User: How can a helical minibinder grip a site that mixes oily and aromatic side chains with charged loops? The target is a VRR-Nuc domain protein from an unclassified Caudoviricetes virus.

Target: MARTPEGKFQDALVKSLEDIFTDCLIQKNDANYRQGVPDLLILFRGKWALLEVKKSANEKPRPNQPYYVAWAQRNSYGAFIFPENRDQIVKELYDFFFDQNRRKDEISVQRSLEASG

Starting binder: MARRRRRFRLSYEPIADLMEIFMEVLALIAKRFKDGKISPEQLREYFSSAIDLLIKAMREEEEE

The predicted pose of the binder on its target:
């Protein structure tokens, strides 16, 4: 029962993602292996997304985390996710994974900025 | 020569990290396939996703 608040949030998030994106594959990236690589890699219907889980909006990223998140945003989908924006990010993921016209293009970064509405 | 565009070389090996993630994903896919828990179409979709990630990681190294 000694899971951190971030760990509890991540576990609940993974369960929600598996419910929403039926048959997705979620790879949890262990901090033991790689510094700064986002916590979750989600594979769904030929696309992928990287999510970095934070316990709150106020938690500062580690040095390499913004690089990987930005790289993912340019090439597919990437975001920092925390309780305060969780619903927004899940909505953006839904739009991303079910949009057949958003392959490999660099446009997704701009759309992510607009999707917060 | 006014170049502010310093190529920020990837001195901390991001491509190596992404390659390791790719290998772990392959292992996870293989385990599910071995356990009989994925269909051939799911297998194709998972590999397609994973290969796209790898190709894009390789392209990040290609040109700066």
């Amino acid at each position: 029962m000694a899971r951190t608040p971030e760990g509890k949030f991540q576990d609940a998030l993974v369960k929600s993602l598996e419910d929403i994106f039926t048959d997705c594959l979620i790879q949890k990236n262990d901090a033991n292996y790689r510094q700064g690589v986002p916590d979750l890699l989600i594979l769904f219907r030929g696309k992928w997304a990287l999510l970095e889980v934070k316990k709150s909006a106020n938690e500062k990223p580690r040095p390499n985390q913004p690089y990987y998140v930005a790289w993912a945003q340019r090439n597919s989908y990437g975001a920092f996710i925390f309780p305060e924006n969780r619903d927004q990010i899940v909505k953006e993921l839904y739009d991303f994974f079910f949009d057949q016209n958003r392959r490999k293009d660099e446009i997704s970064v701009q759309r992510s900025l607009e999707a917060s509405g | 020569m006014a170049r502010r565009r310093r190529r920020f070389r990837l001195s901390y090996e991001p491509i190596a990290d992404l390659m390791e993630i790719f290998m772990e994903v392959l292992a996870l896919i293989a385990k599910r396939f071995k356990d009989g828990k994925i269909s051939p179409e799911q297998l194709r979709e998972y590999f397609s996703s994973a290969i796209d990630l790898l190709i894009k990681a390789m392209r990040e190294e290609e040109e700066e």

Model: It must cover the nonpolar surface while giving nearby polar groups partners. All structures and outcomes here are computed, with effects judged by comparing modelled interfaces rather than by measurement.

User: Take binder substitutions E to D at position 45, Y to D at 46 and K to Q at 56.

Model: They are predicted to impair binding. In the second helix, D46 and Q56 lose hydrogen bonds to the backbone of target D23 and N75, respectively, which may explain the decline.

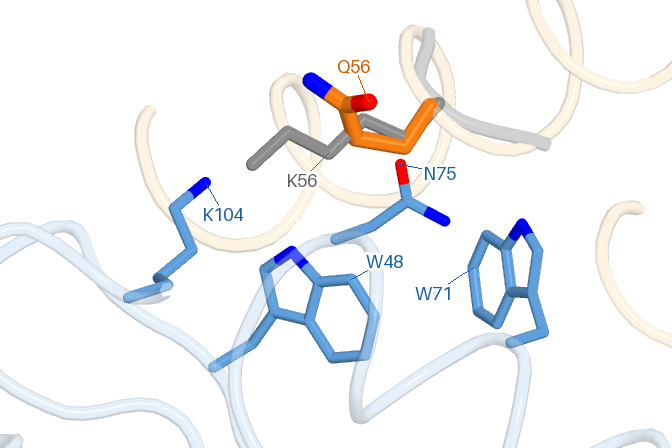
K to Q at 56 near target W71 and N75, with the old side chain gray, the new orange and target residues blue. Throughout, dashed lines are the polar contacts of just the one model drawn; the text follows the consensus of the predictions, so the two can differ.

User: What about E to L at 24, Y to H at 46 and K to R at 56?

Model: The modelled interface deteriorates sharply, leaving no reliable placement. Leucine cannot replace the salt bridge from binder E24 to target R34, one possible cause.

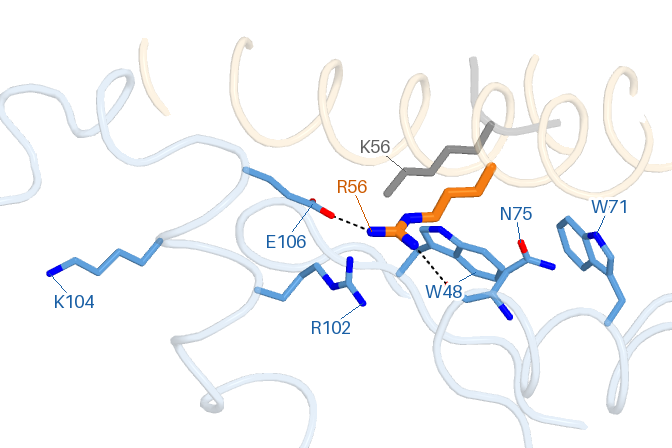
K to R at 56 near target W48, W71 and N75.

User: And R to L at 7, L to M at 18 and R to K at 32?

Model: This candidate is predicted to improve binding and becomes the current lead. In the first helix, M18 still meets target Y68 and W71, K32 keeps target L25, and L7 makes no lasting contact. Binder L53 now reaches target W71, perhaps reflecting a closer fit.

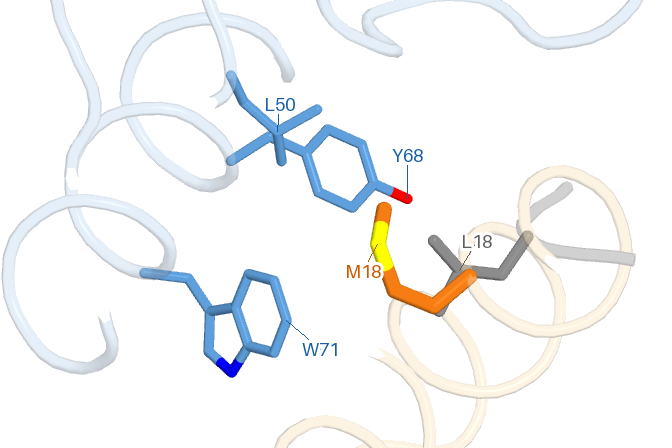
L to M at 18 beside target L50, Y68 and W71.

User: I to Y at 21, E to A at 61 and E to K at 62?

Model: These are predicted to be neutral, so the lead stands. Y21 keeps target V37 and adds Q27, but binder D17 loses target V37 and Y68, possibly offsetting that. Positions 61 and 62 stay off the interface.

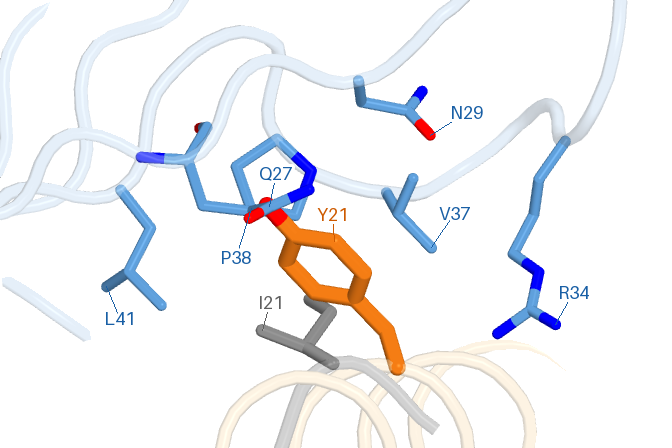
I to Y at 21 near target Q27 and V37.

User: S to T at 48, D to P at 52 and E to D at 62?

Model: They are predicted to destabilize the complex greatly. Binder D52 hydrogen-bonds to target W48, whereas P52 touches target D105 instead. Proline may also distort the helix, and binder K56 loses its bond to target N75.

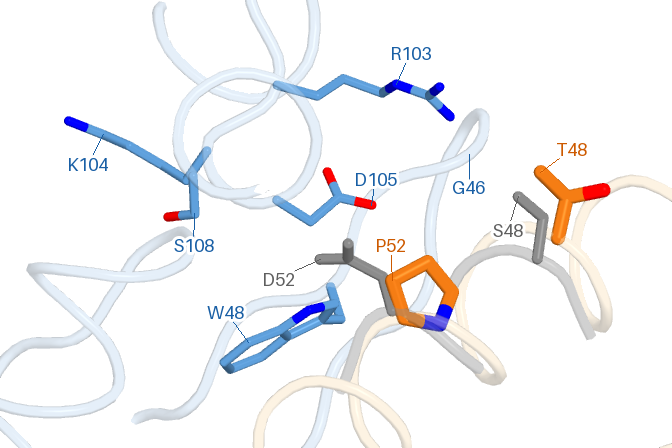
D to P at 52 and S to T at 48 near target G46, W48 and D105.

User: How do E to N at 20, A to G at 50 and L to M at 53 fare?

Model: They are predicted to be strongly deleterious, and the binder's position becomes uncertain. N20 lacks the charge that pairs with target R34, and glycine may loosen the helix.

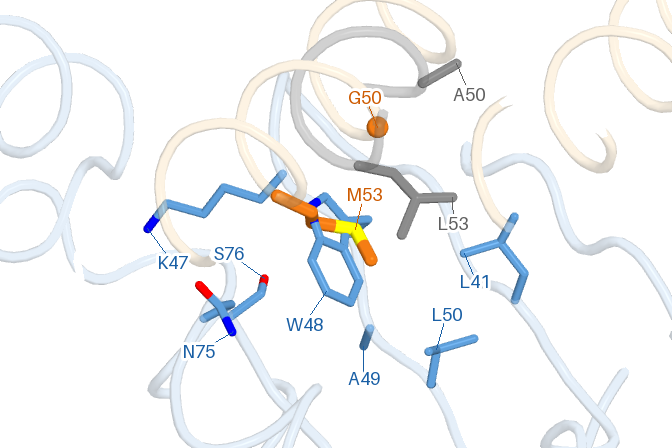
L to M at 53 and A to G at 50, overlaid on the lead's pose near target L41 and W48.

User: I to W at 29, S to T at 49 and E to M at 61?

Model: The modelled interface deteriorates badly, with no trustworthy arrangement. In the lead, binder S49 hydrogen-bonds to the backbone of target G46 and K47, and I29 touches target L25. Extra bulk might crowd either spot.

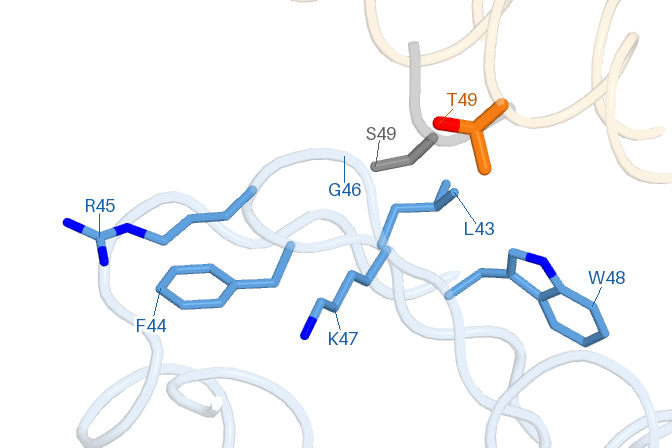
S to T at 49 beside target L43, G46 and K47.

User: F to G at 8, R to E at 9 and P to M at 14?

Model: This set is predicted to stabilize the complex and becomes the current lead. M14 keeps target Y67 and Y68 and adds N64, while the G8 backbone hydrogen-bonds to target R74. Binder R5 and L7 also reach target Y67, so the longer contact surface may help.

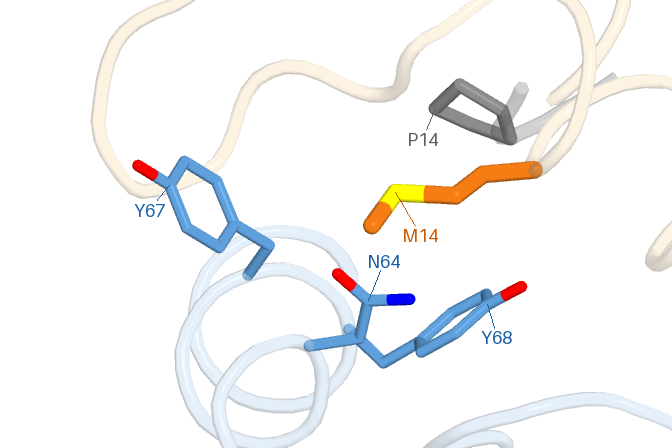
P to M at 14 beside target N64, Y67 and Y68.

User: L to F at 28, E to K at 45 and E to T at 60?

Model: They are predicted to impair binding severely, and no dependable pose emerges. K45 could repel target R45, while T60 cannot retain the salt bridge to target R74.

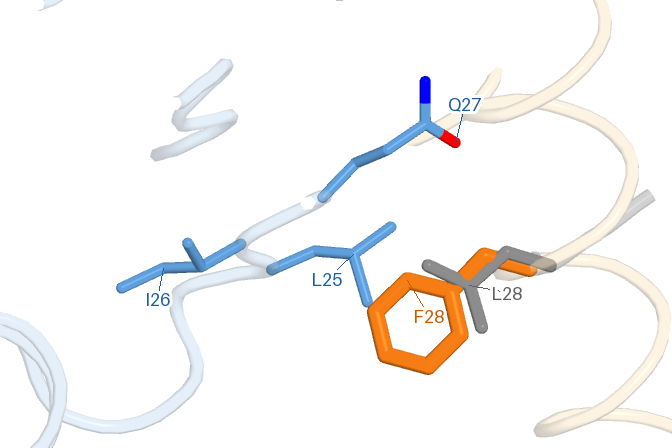
L to F at 28, overlaid on the lead's pose near target L25 and Q27.

User: R to K at 5, L to Q at 53 and E to D at 63?

Model: The modelled interface deteriorates greatly. Binder L53 lies against target L41, W48 and W71, but Q53 keeps only W48. Despite a new hydrogen bond there, an amide probably suits this oily patch poorly.

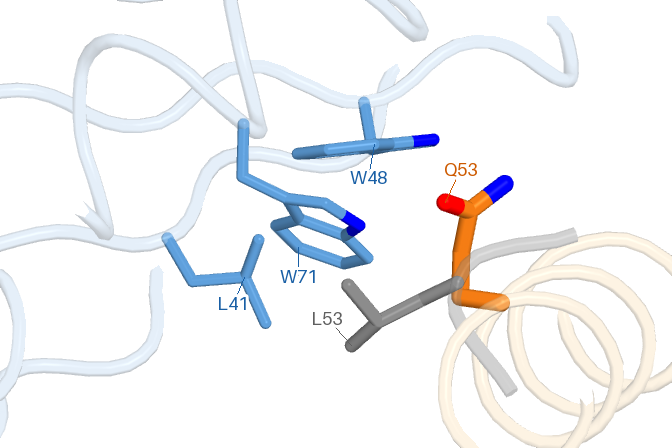
L to Q at 53 near target L41, W48 and W71.

User: R to F at 5, E to P at 24 and S to A at 49?

Model: These are predicted to be deleterious. A49 keeps its packing but loses the bonds to the target's G46 and K47 backbone. P24 gives up the salt bridge to target R34, and F5 leaves target Y67. Any of these could matter.

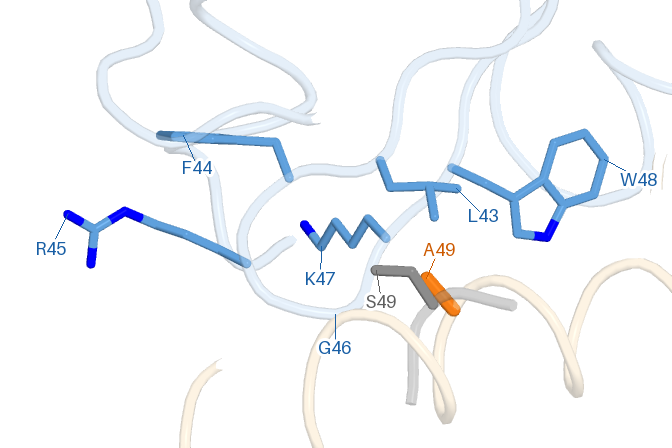
S to A at 49 beside target G46 and K47.

User: G to I at 8, M to I at 14 and L to W at 28?

Model: This candidate is predicted to destabilize the complex severely, leaving its geometry unclear. Binder L28 rests on target L25, and both aromatic replacements accompany large declines, hinting at limited room, though neither is tested alone.

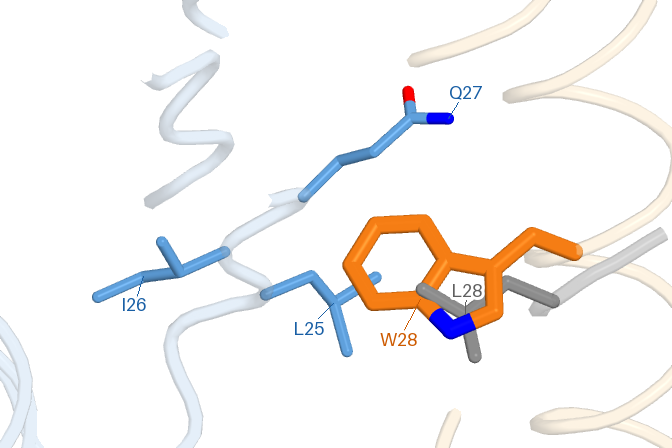
L to W at 28 near target L25 and Q27.

User: E to F at 9, E to Q at 24 and E to D at 60?

Model: The modelled interface deteriorates. Q24 trades the salt bridge to target R34 for a hydrogen bond to Q27, and the shorter D60 loses target W71 and R74. Losing both ion pairs plausibly contributes.

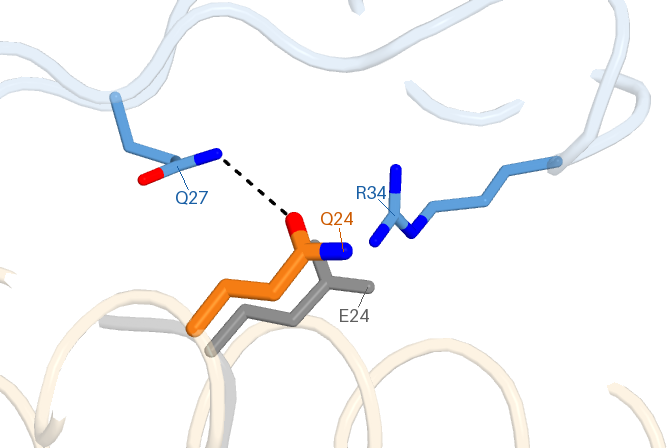
E to Q at 24 near target Q27 and R34.

User: L to I at 7, D to E at 17 and V to L at 25?

Model: They are predicted to impair binding. E17 gains a salt bridge to target R34 and position 25 keeps its partners, but I7 loses target P66 and binder L53 loses target W71. The larger leucine may shift the packing.

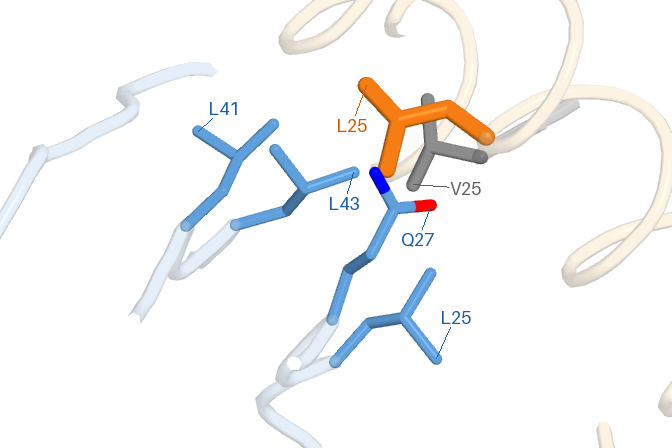
V to L at 25 among target Q27, L41 and L43.

User: Q to H at 42, A to S at 50 and D to V at 52?

Model: These are predicted to be highly deleterious. H42 loses the hydrogen bond to target D23, and V52 loses target W48 entirely. As with proline, removing the binder's aspartate there may be costly.

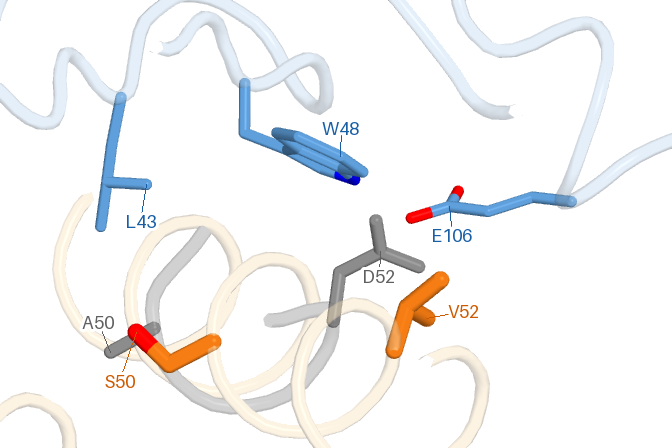
D to V at 52 and A to S at 50 near target L43 and W48.

User: I to S at 15, D to N at 17 and E to L at 60?

Model: The modelled interface improves, making this the current lead. N17 adds a hydrogen bond to target Y68, and S15 stays off the interface. L60 gives up its polar links but still covers target W71, while binder E63 takes over target R74. Binder M18 also reaches target L50. These gains apparently outweigh the losses.

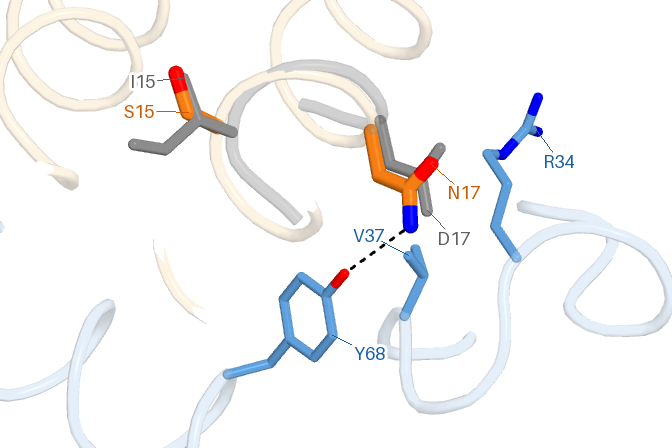
D to N at 17 and I to S at 15, with target R34, V37 and Y68.

User: I to V at 21, L to V at 53 and L to E at 60?

Model: They are predicted to destabilize the complex. V21 loses target V37, V53 loses target L41 and W71, and E60 finds no stable partner. Shorter side chains probably leave the nonpolar surface underfilled.

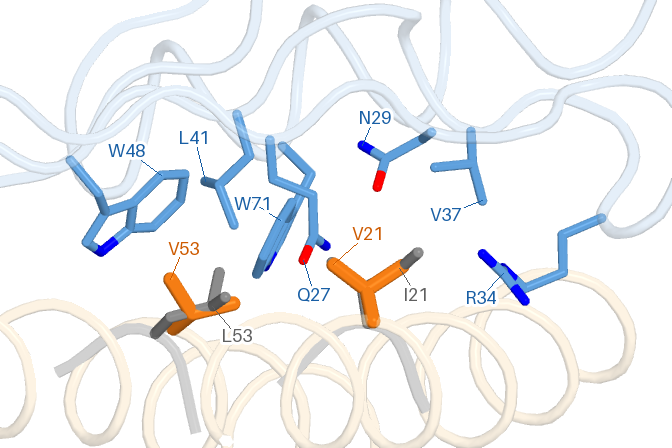
I to V at 21 and L to V at 53 near target V37, L41 and W71.

User: Which design is best overall, and what does this target want?

Model: The current lead, carrying L7, G8, E9, M14, S15, N17, M18, K32 and L60, is predicted to bind far better than the start, with a confidently modelled interface.

Final binder: MARRRRLGELSYEMSANMMEIFMEVLALIAKKFKDGKISPEQLREYFSSAIDLLIKAMRLEEEE

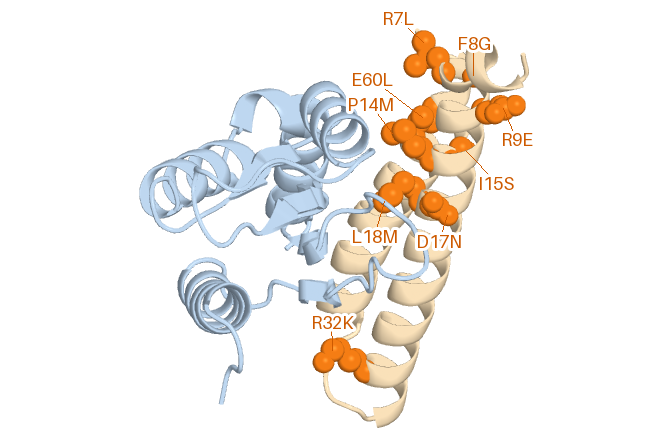
The final complex, with the target pale blue, the binder pale orange and substituted side chains as orange spheres.

Substitutions come in groups, so individual preferences are inferences. The predictions favor nonpolar coverage: binder M14, M18 and L60 on the target's Y67, Y68 and W71 patch, L53 against target L41, W48 and W71, and moderately sized V25 and L28 on the target's strands.

Around this core, they favor binder E20 and E24 pairing with target R34, and E63 with target R74. Hydrogen bonds run from binder N17 to target Y68, from D52 to target W48, and from Y46, S49 and K56 to the target's backbone. They argue against removing these polar partners, shortening or adding polarity to position 53, placing aromatics at 28, and putting proline in the middle of either helix.